# Mutating a minibinder against an SMI1/KNR4 family protein

The target is an SMI1/KNR4 family protein from Nocardiopsis flavescens, or possibly one domain of it.

Target sequence: MNEHQALDTPERWRAFLADYSAALVRTAPHTPRDRAGSLPEEAPWPGRAPARAQDVTAGPAGSASPPLPPSLRAFLAVSDGWSRPHGAAERVHGSADLRWFRESDTGADLIEIYGFEPQGAEDLLALFGRALEVAGHEEVWLLDPGDVRADGEWAAYVFHPGDGELERFADFGALMRAGLRLLRED

Starting binder: MRRRRRYSEEEDREIAREVLRRLERGEVKDVLEGAHRINPNFPPPQRYDILQFVREFREEEER

This is the structural model for those sequences.
Amino acid sequence: MNEHQALDTPERWRAFLADYSAALVRTAPHTPRDRAGSLPEEAPWPGRAPARAQDVTAGPAGSASPPLPPSLRAFLAVSDGWSRPHGAAERVHGSADLRWFRESDTGADLIEIYGFEPQGAEDLLALFGRALEVAGHEEVWLLDPGDVRADGEWAAYVFHPGDGELERFADFGALMRAGLRLLRED
Amino acid sequence: MRRRRRYSEEEDREIAREVLRRLERGEVKDVLEGAHRINPNFPPPQRYDILQFVREFREEEER
């Protein structure tokens, strides 16, 4: 098993996502067939059509940032988003839906709430103000362009507004690998 | 997946109803002021939940 292999190429993502999809199917509480009346088209594999090359190089419009991290770019080159990932996030955003967290409704709310009593929340507020949102709703996944390694990867986080917990990962690939590990342990 | 609950959902809903009532009466200018006046020590996750419930109730009233 090559667990330290970076998820920075499309080939590695295809292999990973096949395993990830199988794990999601095994742990899904019930298929959404009841909602659609047939097998769900959001069955995890084969994911979504690849993003266009121009859409995966730079961050969302209106802000300068470092180039998007290799793991995220390689993921989008295989699947332009992902329905029903692990955890409580509704989906991993496709390239057209990537957005700065501060510009999202959730991000704006959290900045205001934590900014109301900022003592002890300075690092969290700074993260919320800088971060790229890559997955959302009850649970948000954030990549920090202010914490970039030499290989171009951004630190990744999972934040849950309902309990205020923040978990840090080395990068987007590490976040996804941790998700697969959790799915397999359940 | 359900949202993690650190506080009673029923309690948060009651707080949200009171905040909404005060907003509608003009007694406070926004949800955060309203929540703060009820309890200045509500932790941020609870304030977030209260805000979401106020929005739900406001939407229900406007239908």

Every complex here is modeled, and every binding outcome is a prediction drawn from those models.

## R2Q/Y48D

Problem: Binder Y48, in helix 3, rests against target L110, I113 and P161, while loop residue R2 grazes target E138. What does R2Q/Y48D do?

Solution: The pair is predicted to be strongly deleterious, with no reliable bound pose. Aspartate probably suits this hydrophobic patch poorly, though R2Q may contribute. The starting binder remains the current lead.

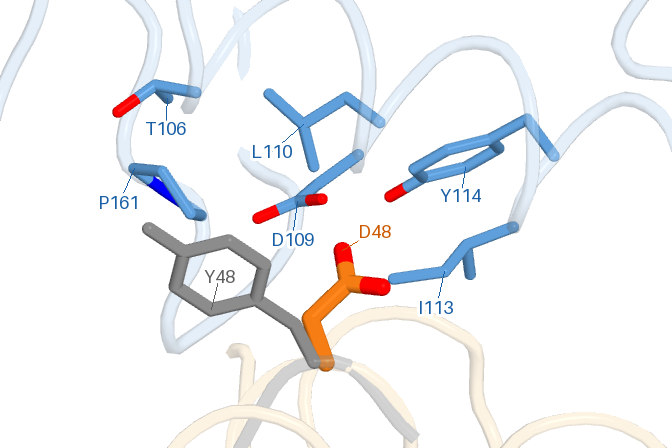
Y48D overlaid on the earlier pose, with the old side chain gray, the new one orange, and target residues including L110, I113 and P161 blue. Only one of the repeated predictions is pictured each time, with dashes for its possible hydrogen bonds; the discussion ignores those that don't recur across predictions.

## P45A/Y48V/L51H

Problem: Flanking Y48 in binder helix 3, P45 meets target G162 and D163, and L51 meets target D109. How does P45A/Y48V/L51H fare?

Solution: It is computed to be highly unfavorable. A45 keeps only target D163, V48 reaches target L110 and I113 but not P161, and H51 shifts to target I113, which binder R47 loses. Thinner packing seems to outweigh a new backbone hydrogen bond between binder R4 and target D163.

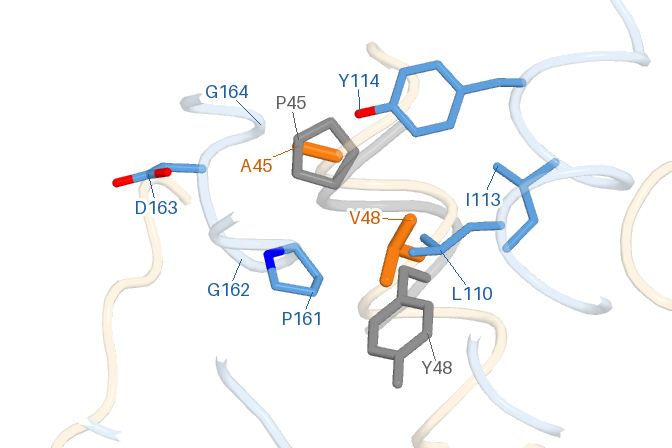
Y48V and P45A beside target L110, I113, P161 and D163.

## R6K/P43L/P45D

Problem: Binder loop residue R6 hydrogen-bonds to the backbone of target D163 and pairs with target E165. P43, also in a loop, has no lasting contact, and P45 sits against target G162 and D163. What follows from R6K/P43L/P45D?

Solution: The prediction is deleterious. Neither K6 nor L43 holds the target, and binder R4 releases target H160 and D163. D45 still touches target D163, so repulsion between the acids may add to the loop's losses.

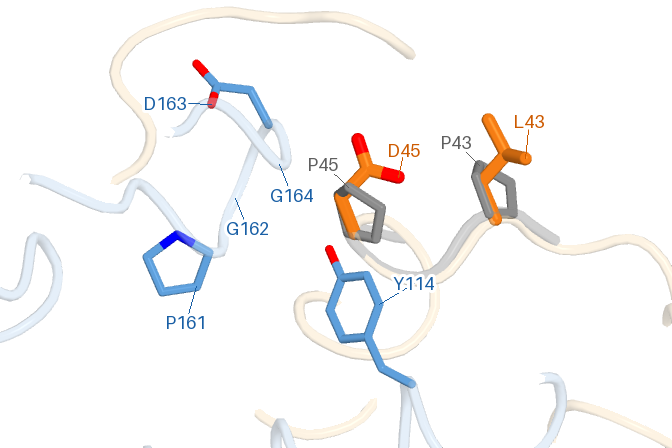
P45D and P43L with target Y114, G162 and D163.

## M1W/Y48W/L51Q

Problem: The binder's terminal M1 touches target A88, Y48 covers the hydrophobic patch, and L51 leans on target D109. What about M1W/Y48W/L51Q?

Solution: This variant is computed to be very unfavorable and cannot be placed with confidence. An aromatic ring at 48 may not suffice if its shape differs, although the other mutations cloud that reading.

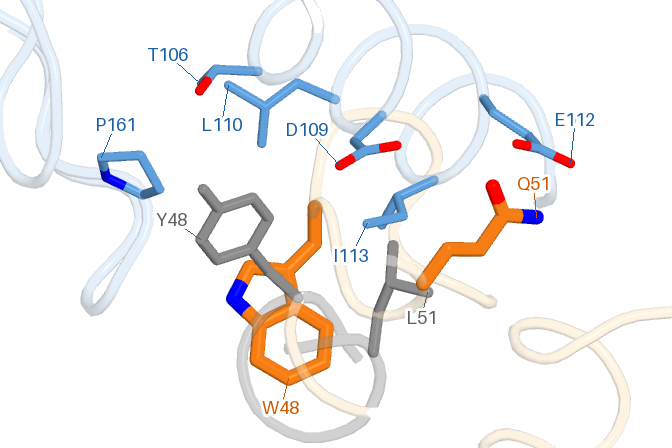
Y48W and L51Q on the earlier pose, near target D109, L110 and I113.

## P44Y/Y48E

Problem: In binder helix 3, P44 lies against target Y114, and Y48 against target L110, I113 and P161. How does P44Y/Y48E compare?

Solution: It is predicted to be severely deleterious, leaving no trustworthy pose. As with aspartate, burying a charge at 48 is probably costly, and replacing the rigid proline could matter too.

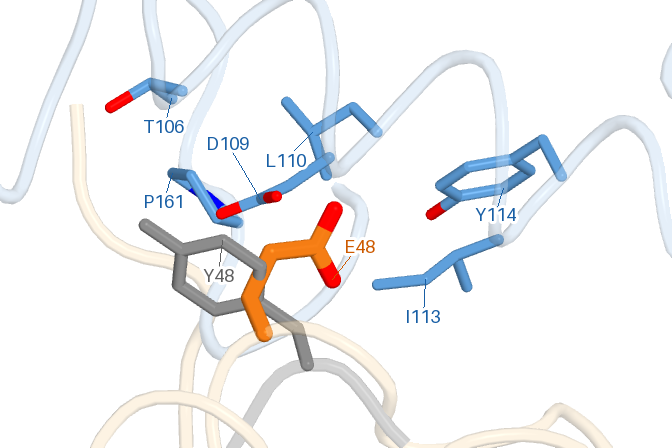
Y48E on the earlier pose, among target L110, I113, Y114 and P161.

## R2E/L51G

Problem: Binder R2 brushes target E138, and L51 contacts target D109. What is the effect of R2E/L51G?

Solution: The computed effect is strongly unfavorable, and no convincing complex emerges. Glycine removes a packing side chain and may loosen helix 3, while E2 could repel target E138.

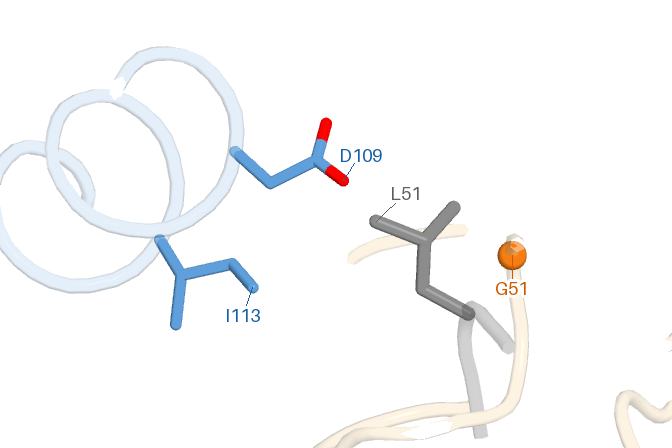
L51G on the earlier pose, next to target D109 and I113.

## R37K/R55K

Problem: R37, in binder helix 2, has no stable target partner, while R55 in helix 3 forms a salt bridge with target D109. What does R37K/R55K change?

Solution: The pair is predicted to be beneficial and becomes the current lead. K55 keeps the salt bridge and K37 stays free, while binder R4 loses target H160 and its salt bridge to target D163. Lysine preserves the charge match, but the contacts do not explain the gain.

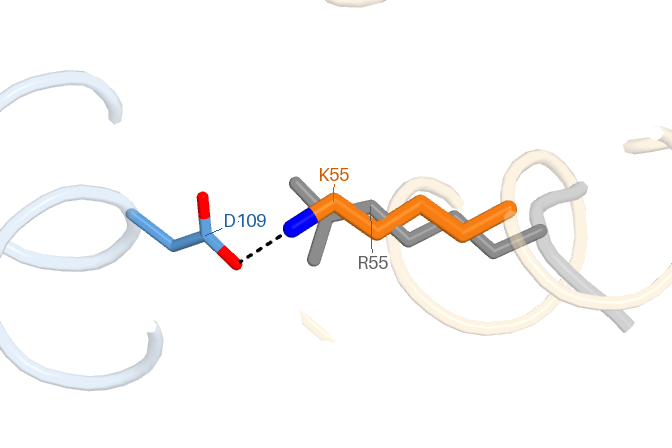
R55K beside target D109.

## R2W/R3Y/L32V

Problem: In the current lead, R2 skims target E138, and its loop neighbor R3 touches target D163 and pairs with target E165. L32, in helix 2, meets target E112, I113 and F116. How does R2W/R3Y/L32V fare?

Solution: It is predicted to be neutral and is not kept. W2 has no lasting contact, Y3 only grazes target D163, and binder R47 loses target F116. V32 retains leucine's partners, suggesting that a smaller hydrophobic residue can fit.

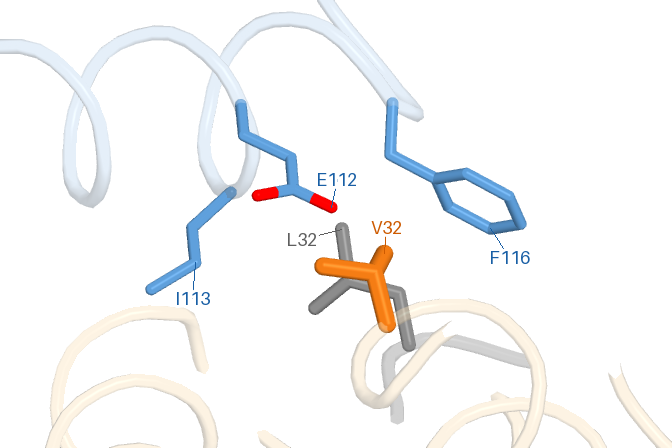
L32V with target E112, I113 and F116.

## M1K/Q52P

Problem: Binder M1 lightly touches target A88, and Q52 in helix 3 hydrogen-bonds to target D109. What happens with M1K/Q52P?

Solution: The result is computed to be highly unfavorable, with no dependable pose. Proline is the likelier cause, since it cannot donate that hydrogen bond and tends to break helices, but M1K is not tested alone.

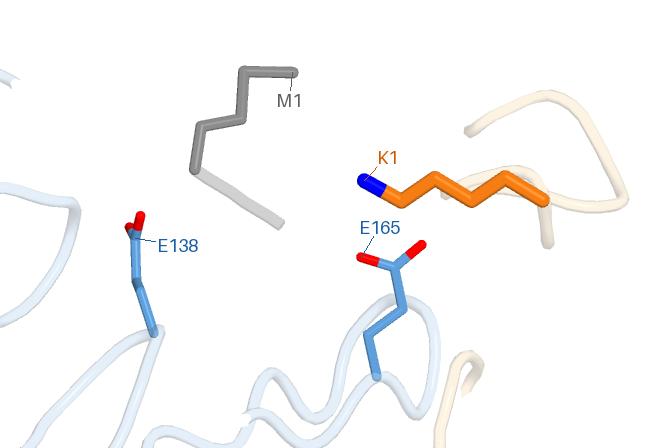
M1K on the earlier pose, with target E138 and E165.

## R3W/L32V/P40F

Problem: Binder R3 engages target D163 and E165, L32 meets target E112, I113 and F116, and loop residue P40 brushes target E117. What does R3W/L32V/P40F do?

Solution: Together they are predicted to be strongly deleterious. W3 moves to target G164, while V32 and F40 keep the old contacts. The neutral variant also carries L32V and lacks the R3 salt bridge, so suspicion falls on W3 or F40, though the contacts offer no clear cause.

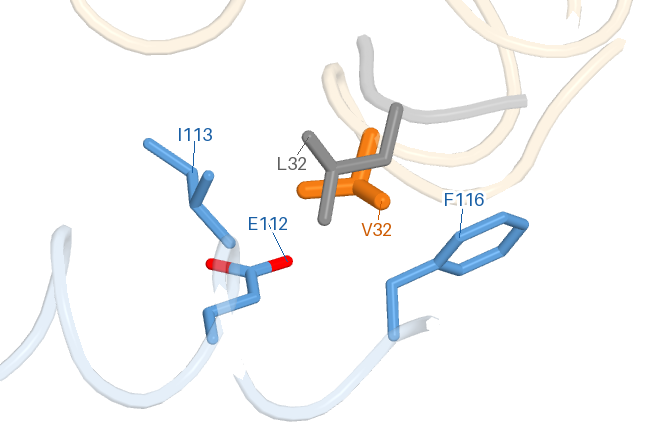
L32V alongside target E112, I113 and F116.

## Y48I/K55R

Problem: Binder Y48 now contacts target D109, L110, I113 and P161, and K55 pairs with target D109. How does Y48I/K55R compare?

Solution: It is computed to be very unfavorable, and its placement is uncertain. Arginine at 55 forms the salt bridge in the starting binder, so Y48I is the likelier cause. Hydrophobicity alone apparently cannot replace tyrosine's long, flat shape.

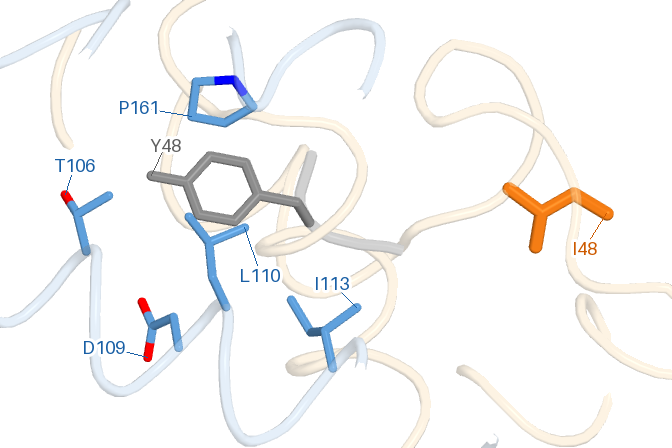
Y48I on the earlier pose, near target L110, I113 and P161.

## R2S/D12L/D49I

Problem: Binder R2 just reaches target E138, while D12 in helix 1 and D49 in helix 3 lack stable target contacts. What comes of R2S/D12L/D49I?

Solution: Computed to be favorable, this variant becomes the current lead, keeping both earlier lysines. S2 and L12 do not engage the target, but I49 settles against target G162. The added packing may help, as may removing negative charge from a binder facing an acidic surface. No mutation can be credited alone.

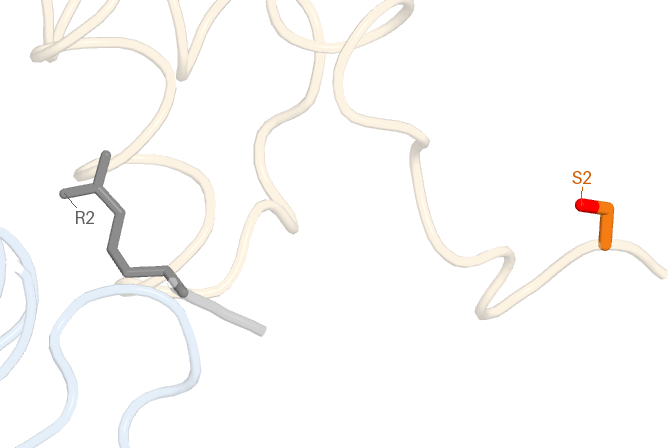
R2S with the old binder laid onto the new pose and no target residue close enough to draw.

## R47Y/L51H

Problem: R47, in binder helix 3, lies across target I113 and F116 and forms a salt bridge with target E117. L51 touches target D109. What does R47Y/L51H do?

Solution: The pair is predicted to be deleterious. Both new residues keep the packing partners, but the salt bridge disappears, as does binder Q52's hydrogen bond to target D109. Those polar losses plausibly account for the decline.

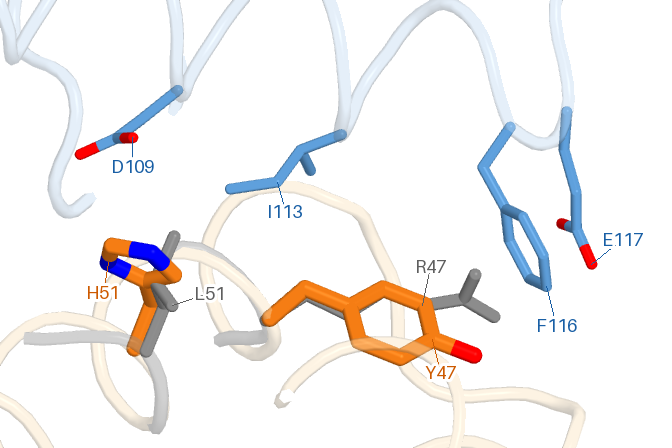
R47Y and L51H with target D109, I113, F116 and E117.

## P44M/Y48N

Problem: Binder P44 rests on target Y114, and Y48 now spans target T106, L110, I113 and P161. How does P44M/Y48N fare?

Solution: The prediction is strongly deleterious, without a credible pose. Small, polar asparagine probably cannot cover the patch, and P44M may add to the cost.

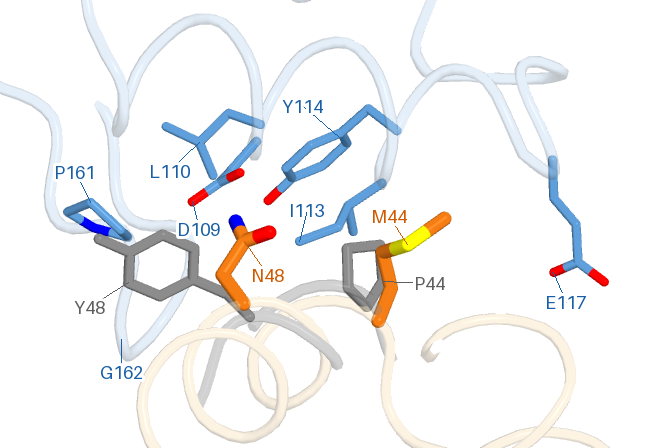
P44M and Y48N on the earlier pose, with target L110, I113, Y114 and P161.

## R3D/E9N

Problem: In the current lead, neither loop residue R3 nor E9 in helix 1 holds onto the target. What does R3D/E9N change?

Solution: It is predicted to be neutral, so the current lead stands. D3 and N9 also lack lasting contacts, which probably explains the indifference.

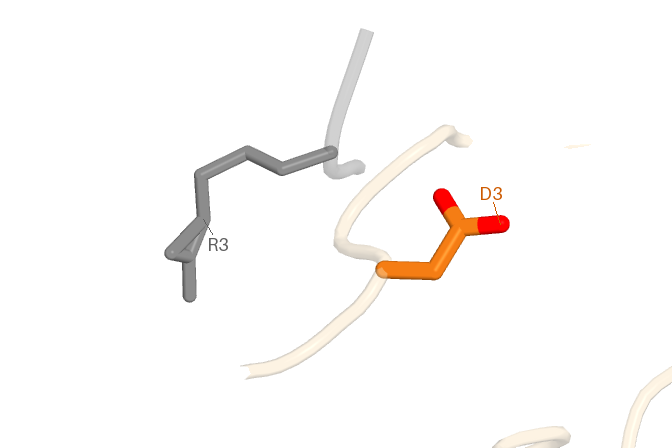
R3D, with no target residue near enough to draw.

## The design with R2S/D12L/R37K/D49I/R55K

The best design overall combines R37K/R55K with R2S/D12L/D49I. It is computed to be favorable relative to the start, and its interface is modeled with confidence.

Final binder: MSRRRRYSEEELREIAREVLRRLERGEVKDVLEGAHKINPNFPPPQRYIILQFVKEFREEEER

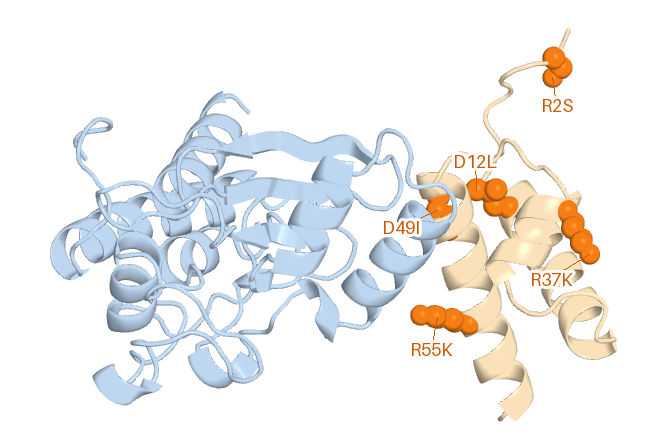
The final complex, with the target pale blue, the binder pale orange and the mutated side chains as orange spheres.

## What this target wants

The predictions favor an interface built on binder helix 3, with tyrosine at 48 covering target T106, L110, I113 and P161. Every variant replacing it fares far worse, though each also carries other mutations.

Around it, they favor nonpolar packing: binder P44 on target Y114, P45 on target D163, I49 on target G162 and L51 on target D109. From helix 2, binder L32 covers target I113 and F116, and H36 also meets target F116.

The target's acids appear to want positive or hydrogen-bonding partners: binder R47 for target E117, and binder Q52 and K55 for target D109.

The models suggest avoiding acids at binder positions 45 and 48, glycine at 51, proline at 52 and loss of charge at 47. Positions 2 and 3 tolerate several substitutions and do not carry the final interface.